# An antibody Fv against a bacterial steroid delta-isomerase

Target, steroid delta-isomerase: MTPAQIVRNWIDRFNASDIEGLAALYAPDAINHQVVTKPLKGRDEIKKLFEVEFGRAKMVCIPEKLHEAGDWAILEWRDPLGLQGCGFFEVKNDLIVFQRGYFDQLTFFRIQGIPVPEEYLKS

Starting Fv: VH: EVQLVESGGGLVQPGGSLRLSCAASGFTVSNYPIHWVRQAPGKGLEWVGWIFLYIDRTDYADSVKGRFTISADTSKNTAYLQMNSLRAEDTAVYYCARAEYALEYWGQGTLVTVSS VL: DIQMTQSPSSLSASVGDRVTITCRASQDIDDWLAWYQQKPGKAPKLLIYSATSLQSGVPSRFSGSGSGTDFTLTISSLQPEDFATYYCQQNSGTSITFGQGTKVEIK

Structure prediction before any mutation:
Amino acid sequence: MTPAQIVRNWIDRFNASDIEGLAALYAPDAINHQVVTKPLKGRDEIKKLFEVEFGRAKMVCIPEKLHEAGDWAILEWRDPLGLQGCGFFEVKNDLIVFQRGYFDQLTFFRIQGIPVPEEYLKS
Amino acid sequence: EVQLVESGGGLVQPGGSLRLSCAASGFTVSNYPIHWVRQAPGKGLEWVGWIFLYIDRTDYADSVKGRFTISADTSKNTAYLQMNSLRAEDTAVYYCARAEYALEYWGQGTLVTVSS
Amino acid sequence: DIQMTQSPSSLSASVGDRVTITCRASQDIDDWLAWYQQKPGKAPKLLIYSATSLQSGVPSRFSGSGSGTDFTLTISSLQPEDFATYYCQQNSGTSITFGQGTKVEIK
Repeated sequence: MTPAQIVRNWIDRFNASDIEGLAALYAPDAINHQVVTKPLKGRDEIKKLFEVEFGRAKMVCIPEKLHEAGDWAILEWRDPLGLQGCGFFEVKNDLIVFQRGYFDQLTFFRIQGIPVPEEYLKS
Repeated sequence: EVQLVESGGGLVQPGGSLRLSCAASGFTVSNYPIHWVRQAPGKGLEWVGWIFLYIDRTDYADSVKGRFTISADTSKNTAYLQMNSLRAEDTAVYYCARAEYALEYWGQGTLVTVSS
Repeated sequence: DIQMTQSPSSLSASVGDRVTITCRASQDIDDWLAWYQQKPGKAPKLLIYSATSLQSGVPSRFSGSGSGTDFTLTISSLQPEDFATYYCQQNSGTSITFGQGTKVEIK
């Protein structure tokens, strides 16, 4: 399977709130690093993140564009709450081995109900 | 089924210290911002600060920076407000609240009285 | 800090009245505005978030409007349980600030 096919399965599992199917797309020692948080190391820790996220509300990933570069797929996405971002997925042996996410941190703070940290206003 | 319960309030001398607890149930405390908000007797609401362990961050209102520290213990599903160098103007009911867009769920508050 | 000014500070009204409370921000906060209700001896209760969005479980007689600097909370037909103090709150800056409150009393 290509990296893009793996990421389309990821989107389908995410939008179905299929935690087991979503976790199964990751290698046992995979890393998921959303840059605003510390890296999550291992499938079990990544699965715990999804358990939390789907326990809060229905999560929806709206794909905007999907690019492929070697073993990598790059997903530009948005959600219904106005958050936008991109995800980088490295795939080996049909499993995600590394994922990094970048997203609009100001909108993230709005959605989370927290004020903008003062350090974000420093140059 | 989401609940927040504050405890640890009481009478304390000026310059003293007190630690408040915010016990959470129905959700994992590390996955939502937890705010502290206080209300002096007969007065309005004043934001104190927040913790969001998901991004490993805290922040505070200027009026309490350097004196108050917010922390959490995920094994106990509890957030804390450590208050040091207490002043009479810190006398208030202290609430903890869980945030998503706004302060959705509030505890019932715990009274802190700073008096000689 | 962004200052939030509510008007009026208090009002008296009868059951069935239409009540409006305004909140003015010292600078543009887009729609980052919430409204809370607080009864004596109780914690605040979220009514409206994002200026206009009704919180789950809140009666439809409550509505919010406005954007930028001027915001309004409306109670279309005041009920006995609506006598309380109401607060607006902004979350646009680097801190959270509340309005000073508007007390709604029975006439």

Binder residues carry H: or L: for the heavy or light chain, target residues have no prefix, and numbering is sequential along each chain. All structures and changes in binding described here were computed, and none was measured.

The site centred on the target's helical stretch from Phe108 to Gln112 and the following loop, Gly113 to Pro117. The heavy chain covered most of it and reached across to Val52 and Arg56, while the light chain met Arg110 and the loop's far end. Each mutant was made from the running best, initially the starting Fv, and compared with it.

## Around Phe108 and the Gly113 loop

The first mutant, H:Pro33Ile with H:His35Leu and L:Ser95Leu, ranked lower. H:Pro33 had rested on Gln112 and Ile114, H:His35 had hydrogen-bonded to the Gly113 backbone, and L:Ser95 had only grazed Pro115. Leucine cannot replace the histidine's bond, which may have mattered, but the mutant could not be placed reliably on the target.

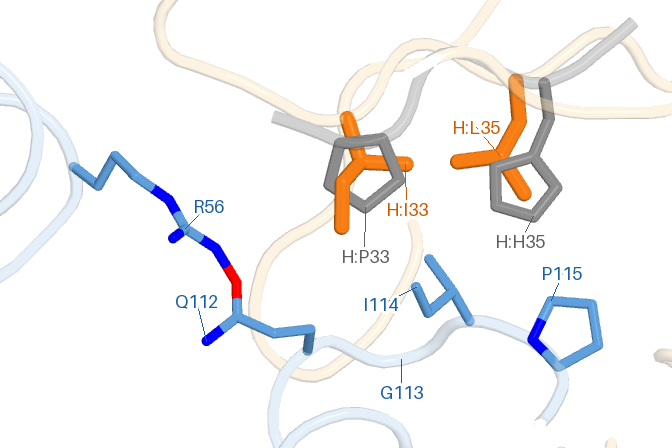
H:Pro33Ile and H:His35Leu near Gln112, Gly113 and Ile114, with old side chains gray, new ones orange and target residues blue. In every panel, a dashed line is a polar contact in that particular model; the text counts only contacts that most of the models share.

Combining H:Tyr54Val, H:Asp59Phe and H:Glu100Met was expected to hurt. H:Tyr54 had lain against Thr37, Leu49 and Phe108, whereas the two acidic residues were marginal. Valine may have been too short for that patch, though the new pose was too uncertain to tell.

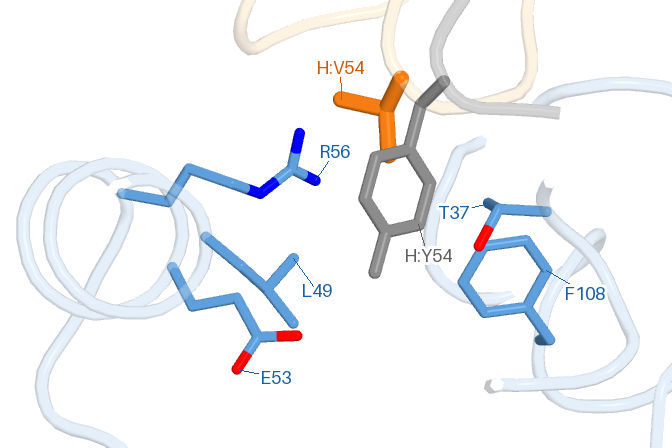
H:Tyr54Val beside Thr37, Leu49 and Phe108.

With H:Phe52Ile, H:Tyr101Asp and L:Thr94Ala, the Fv ranked lower and had no dependable pose. H:Phe52 had covered Phe108 and Gln112, H:Tyr101 had met Leu81 and Ile111, and L:Thr94 had touched Glu118 and Leu121. Putting a carboxylate beside leucine and isoleucine was one plausible cost.

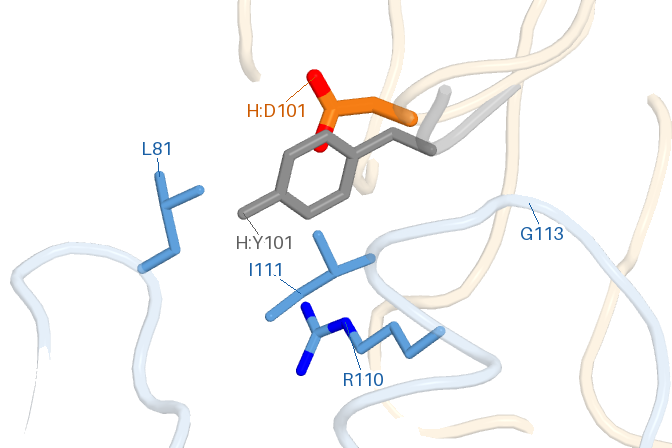
H:Tyr101Asp, laid onto the starting pose, near Leu81 and Ile111.

The set H:Asn31Glu, H:Phe52Leu and L:Gly93Tyr also ranked lower. Originally H:Asn31 touched Val52, and L:Gly93 shared a backbone hydrogen bond with Val116. Tyrosine might have crowded that close approach, or glutamate repelled nearby Glu53, but the modelled complex was too doubtful to say.

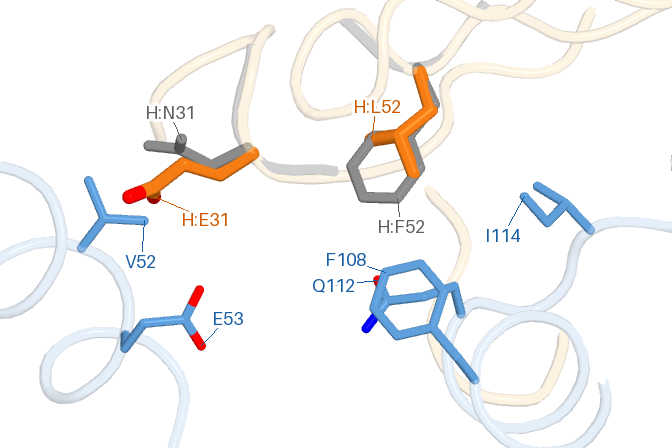
H:Phe52Leu and H:Asn31Glu, overlaid on the starting pose, with Val52, Glu53 and Phe108.

H:Phe52Leu, now alongside H:Arg57Tyr and H:Glu104Asp, was expected to hurt. H:Arg57 had formed a salt bridge with Glu119, hydrogen-bonded to Tyr120 and lain along Pro117, while H:Glu104 had no lasting contact. Tyrosine gave up the charge pairing, and what replaced it was unresolved.

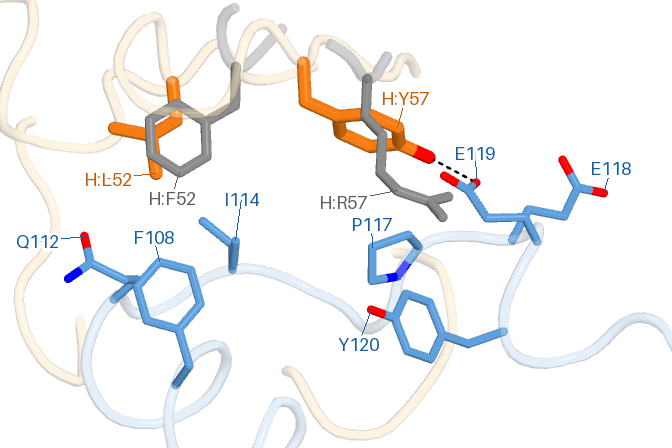
H:Arg57Tyr and H:Phe52Leu with Phe108, Glu119 and Tyr120.

The mutant carrying H:Arg57His, H:Ala99Leu and L:Thr94Lys ranked lower. H:Ala99 had sat directly against Gly113, perhaps leaving little room for leucine, and histidine would be a poor stand-in for arginine at Glu119. No trustworthy pose emerged to test either idea.

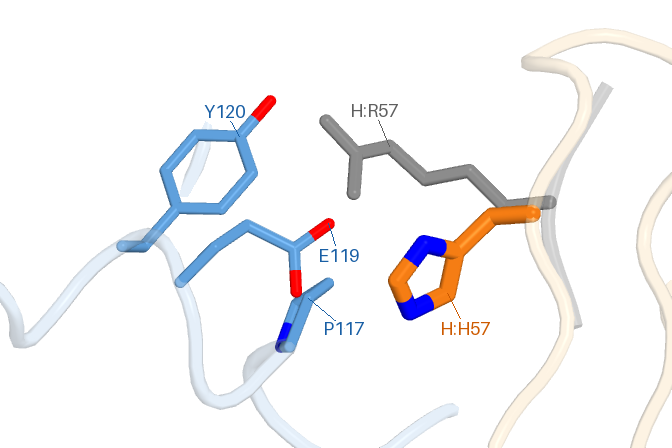
H:Arg57His, superposed on the starting pose, beside Pro117, Glu119 and Tyr120.

## The flanks at Arg110 and Thr37

L:Trp32Gln alone ranked about the same. Glutamine lay against Arg110 as tryptophan had, suggesting that this contact did not require a ring. Elsewhere H:Tyr101 lost touch with Leu81, and the mutation was not kept.

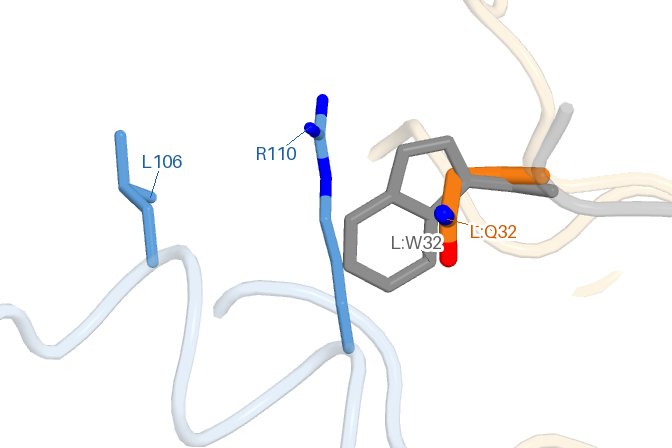
L:Trp32Gln next to Leu106 and Arg110.

H:Tyr54Trp left the ranking essentially unchanged and was set aside too. The larger ring kept Phe108 but exchanged Thr37 and Leu49 for Glu53, while H:Asn31 gained Arg56 and H:Tyr101 lost Leu81. The extra bulk seemed merely to redistribute contacts.

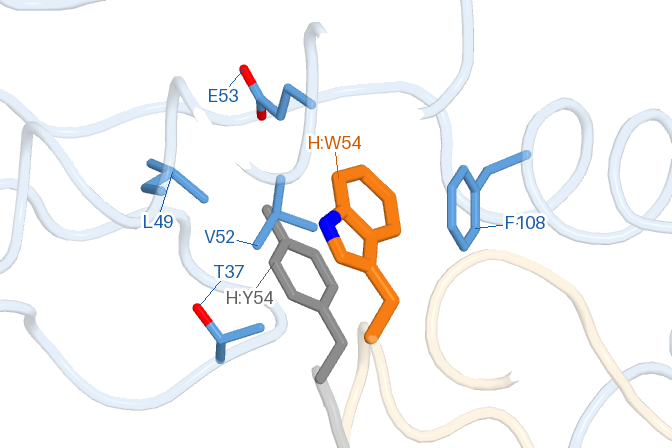
H:Tyr54Trp among Thr37, Leu49, Glu53 and Phe108.

Together, H:Tyr54Leu, H:Asp59Trp and L:Gly93Ala were expected to hurt. They removed the ring beside Phe108, added bulk near Pro117 and Glu118, and replaced the glycine bonded to Val116. With the binding geometry unsettled, the contacts could not explain the loss.

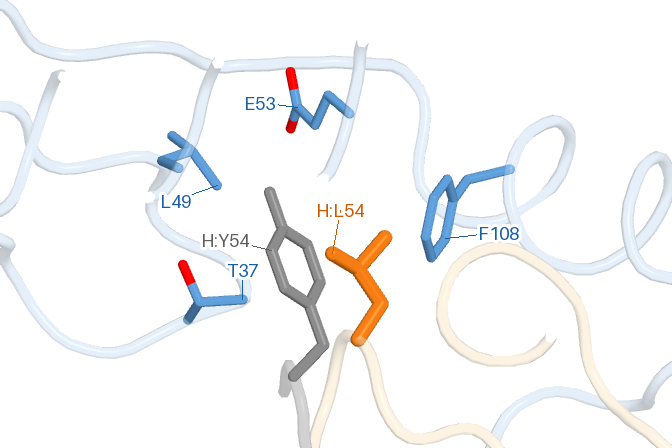
H:Tyr54Leu with Thr37, Leu49 and Phe108.

H:Pro33Thr, H:Tyr101Leu and L:Asn91Ile together ranked about level with the running best. H:Thr33 added hydrogen bonds to Gln112, L:Ile91 settled against Gly113, and H:Leu101 retained the backbone bond to Ile111 while trading Leu81 for Arg110. These gains may have been offset as H:His35 lost its packing against Ile114, and H:Trp47 and H:Trp50 left Pro115. The set was not carried forward.

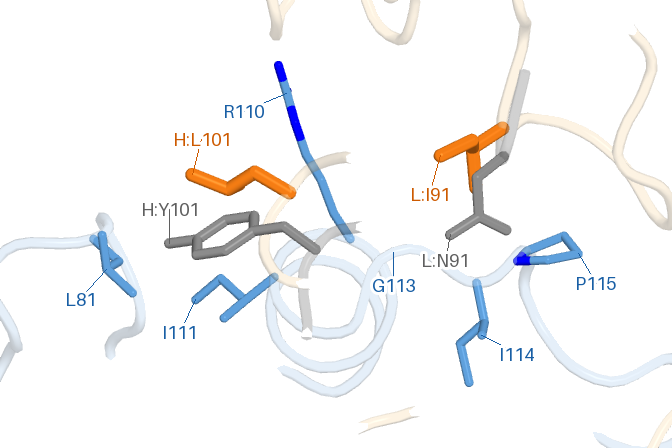
H:Tyr101Leu and L:Asn91Ile around Arg110, Ile111 and Gly113.

Introducing H:Asn31Arg, H:Tyr101Trp and L:Ser95Asn lowered the ranking. All three enlarged a side chain, near Val52, Ile111 and Pro115 respectively. Crowding was conceivable, but the new contacts could not be assigned with confidence.

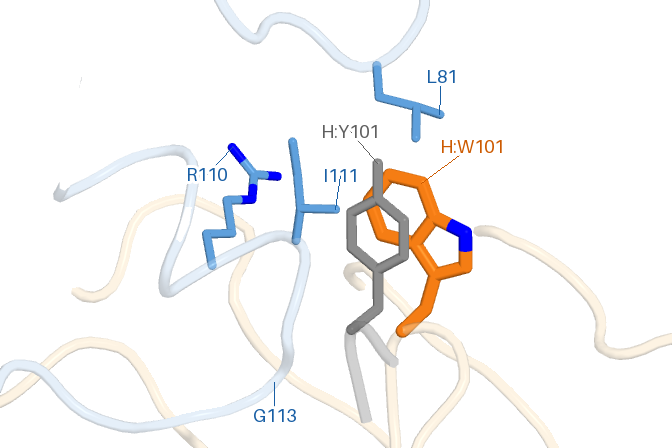
H:Tyr101Trp, placed on the starting pose, near Leu81, Arg110 and Ile111.

H:Tyr54Leu with H:Arg57Tyr and L:Gly93Asn ranked lower, so the starting Fv remained the running best. The residues meeting Phe108, Glu119 and Val116 all changed at once, and no reliable pose showed which change mattered.

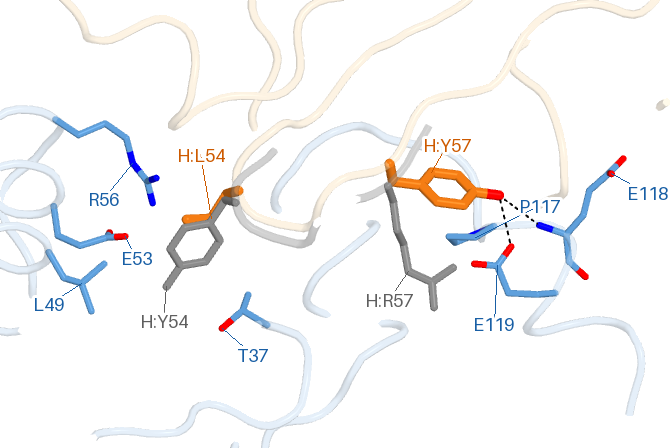
H:Tyr54Leu and H:Arg57Tyr with Thr37, Leu49, Pro117 and Glu119.

## CDR-H1 and CDR-H2, facing Val52 and Gln112

The single mutation H:Asn31Ser ranked far higher and became the running best. Where asparagine had simply leaned on Val52, serine hydrogen-bonded to its backbone and fitted against Gly55 and Arg56. H:Tyr54 gained Val52 and Glu53, H:Tyr101 exchanged Leu81 for Arg110, and H:Trp47 lost Pro115. The shorter polar side chain probably let CDR-H1 sit more snugly against the target's main chain.

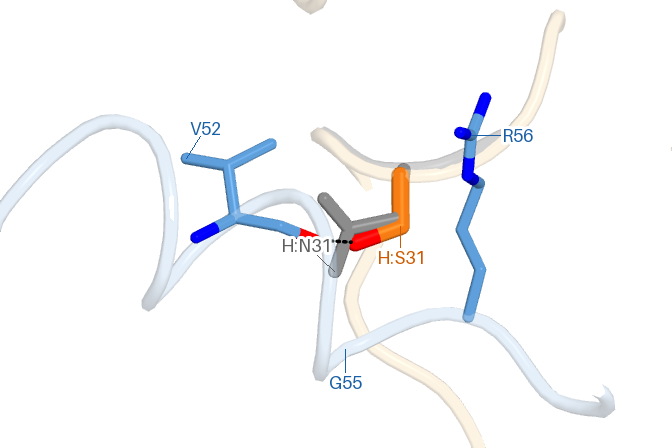
H:Asn31Ser with Val52, Gly55 and Arg56, the old binder laid onto the new pose.

On that background, H:Phe52Leu alone was expected to hurt and was dropped. Leucine kept Gln112 but no longer reached Phe108, and H:Arg57 lost its packing against Glu119, although H:Trp47 regained Pro115. The missing contact between aromatic rings was a likely cost in this pose.

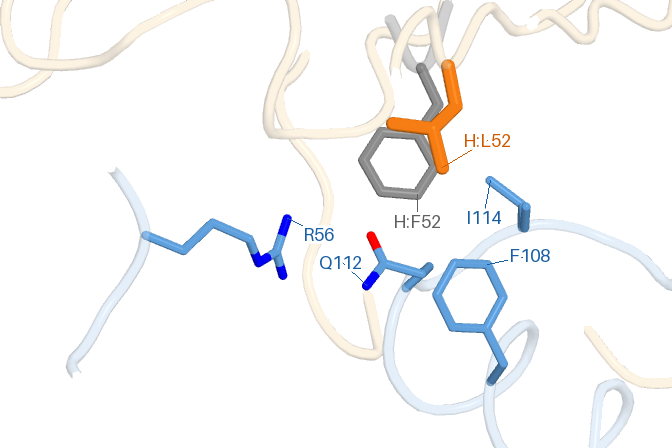
H:Phe52Leu beside Phe108, Gln112 and Ile114.

H:Thr28Ser, H:Tyr54Leu and L:Asn91Ser together ranked higher, and all were carried forward. H:Leu54 retained only Val52, giving up Leu49, Phe108 and a hydrogen bond to Glu53. H:Ser28 made no persistent contact, and L:Ser91 just brushed Ile114 and Pro115. H:Ser30 did gain Val52, but the contacts did not readily explain the improvement.

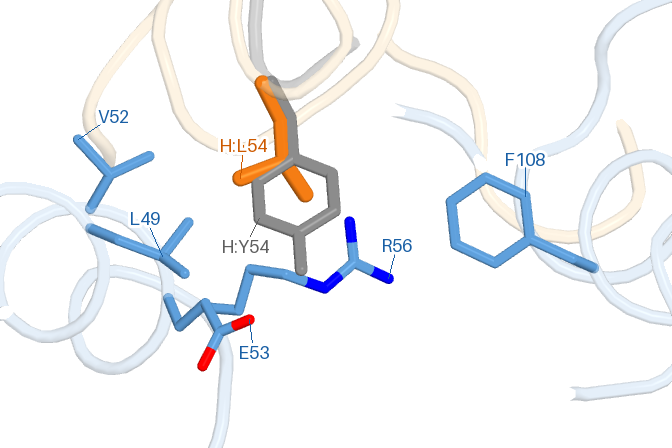
H:Tyr54Leu near Leu49, Val52, Glu53 and Phe108.

Adding H:Pro33Ala, H:Phe52Leu and H:Arg57Ile was expected to help, and this mutant became the running best. H:Ala33 made a backbone hydrogen bond to Gln112, plausibly because alanine has the amide hydrogen that proline lacks. H:Ile57 replaced the salt bridge with packing along Pro117, Glu119 and Tyr120, and H:Leu52 this time reached both Phe108 and Gln112.

The pose also shifted. H:Ser30 and H:Ser31 let go of Val52, while H:Phe27 formed a backbone bond with Arg56 and H:Ser28 hydrogen-bonded to Glu53 and Arg56. The new setting may explain why leucine was now tolerated at H:52, but no single mutation could take the credit.

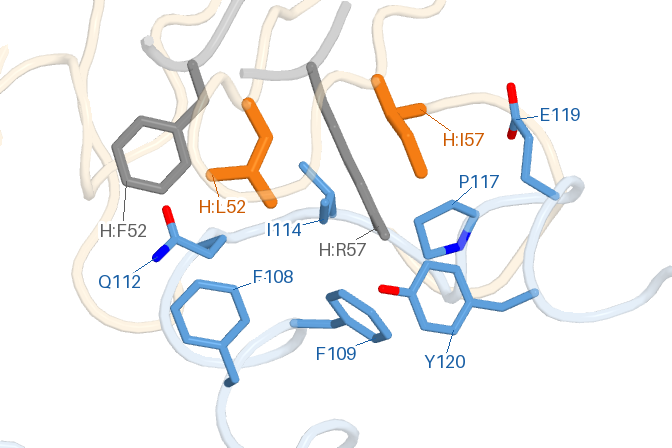
H:Arg57Ile and H:Phe52Leu with Phe108, Gln112, Pro117 and Tyr120.

The combination of H:Ser31Thr, H:Ala33Gly and L:Gly93Asn ranked lower and was not kept. H:Thr31 and H:Gly33 preserved their predecessors' hydrogen bonds to Glu53 and Gln112, and L:Asn93 only skimmed Pro115 and Val116. H:Leu52 gained Phe109, but H:His35 lost Gly113 and L:Trp32 lost Leu106. Those losses, or altered loop flexibility, may have contributed.

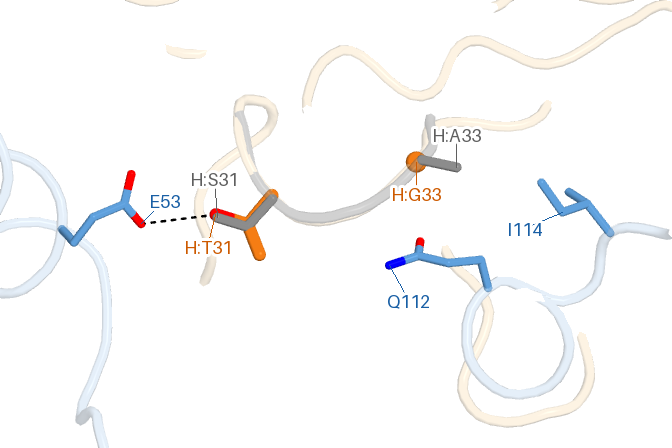
H:Ser31Thr and H:Ala33Gly near Glu53, Gln112 and Ile114.

## The whole interface

The overall best carried H:Thr28Ser, H:Asn31Ser, H:Pro33Ala, H:Phe52Leu, H:Tyr54Leu, H:Arg57Ile and L:Asn91Ser. It ranked far higher than the start, with a confidently predicted interface.

Final Fv: VH: EVQLVESGGGLVQPGGSLRLSCAASGFSVSSYAIHWVRQAPGKGLEWVGWILLLIDITDYADSVKGRFTISADTSKNTAYLQMNSLRAEDTAVYYCARAEYALEYWGQGTLVTVSS VL: DIQMTQSPSSLSASVGDRVTITCRASQDIDDWLAWYQQKPGKAPKLLIYSATSLQSGVPSRFSGSGSGTDFTLTISSLQPEDFATYYCQQSSGTSITFGQGTKVEIK

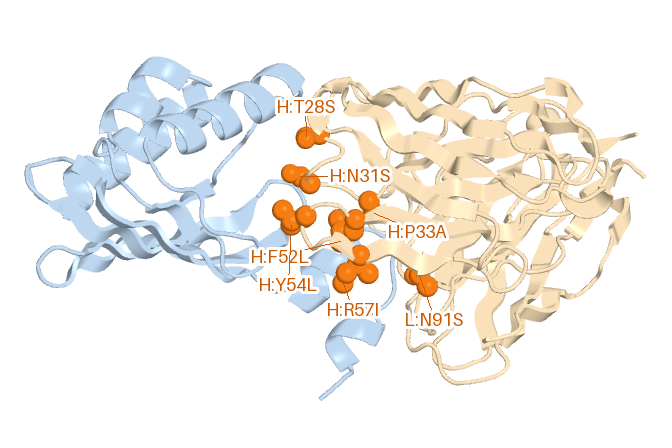
The final complex, with the target pale blue, the binder pale orange and side chains that differ from the start as orange spheres.

The predictions favored small polar residues in CDR-H1, with serines at H:28, H:30 and H:31 hydrogen-bonding to Glu53. Serine at H:31 had the clearest support, having helped on its own. Gln112 was held by the backbones of H:31 and H:33 and by H:His35.

In CDR-H2 they favored a hydrophobic face: H:Trp50 on Ile114 and Pro117, leucines at H:52 and H:54 on Phe108, H:Ile55 on Val36 and Phe109, and H:Ile57 on Pro117 and Tyr120. H:Tyr101 kept its backbone bond to Ile111, and acidic L:Asp31 paired with Arg110.

They disfavored leucine at H:52 as a lone change. Every mutant that replaced L:Gly93, or put glutamate, arginine or threonine at H:31, also ranked lower, although those mutations always came with others and so warrant caution more than a firm rule.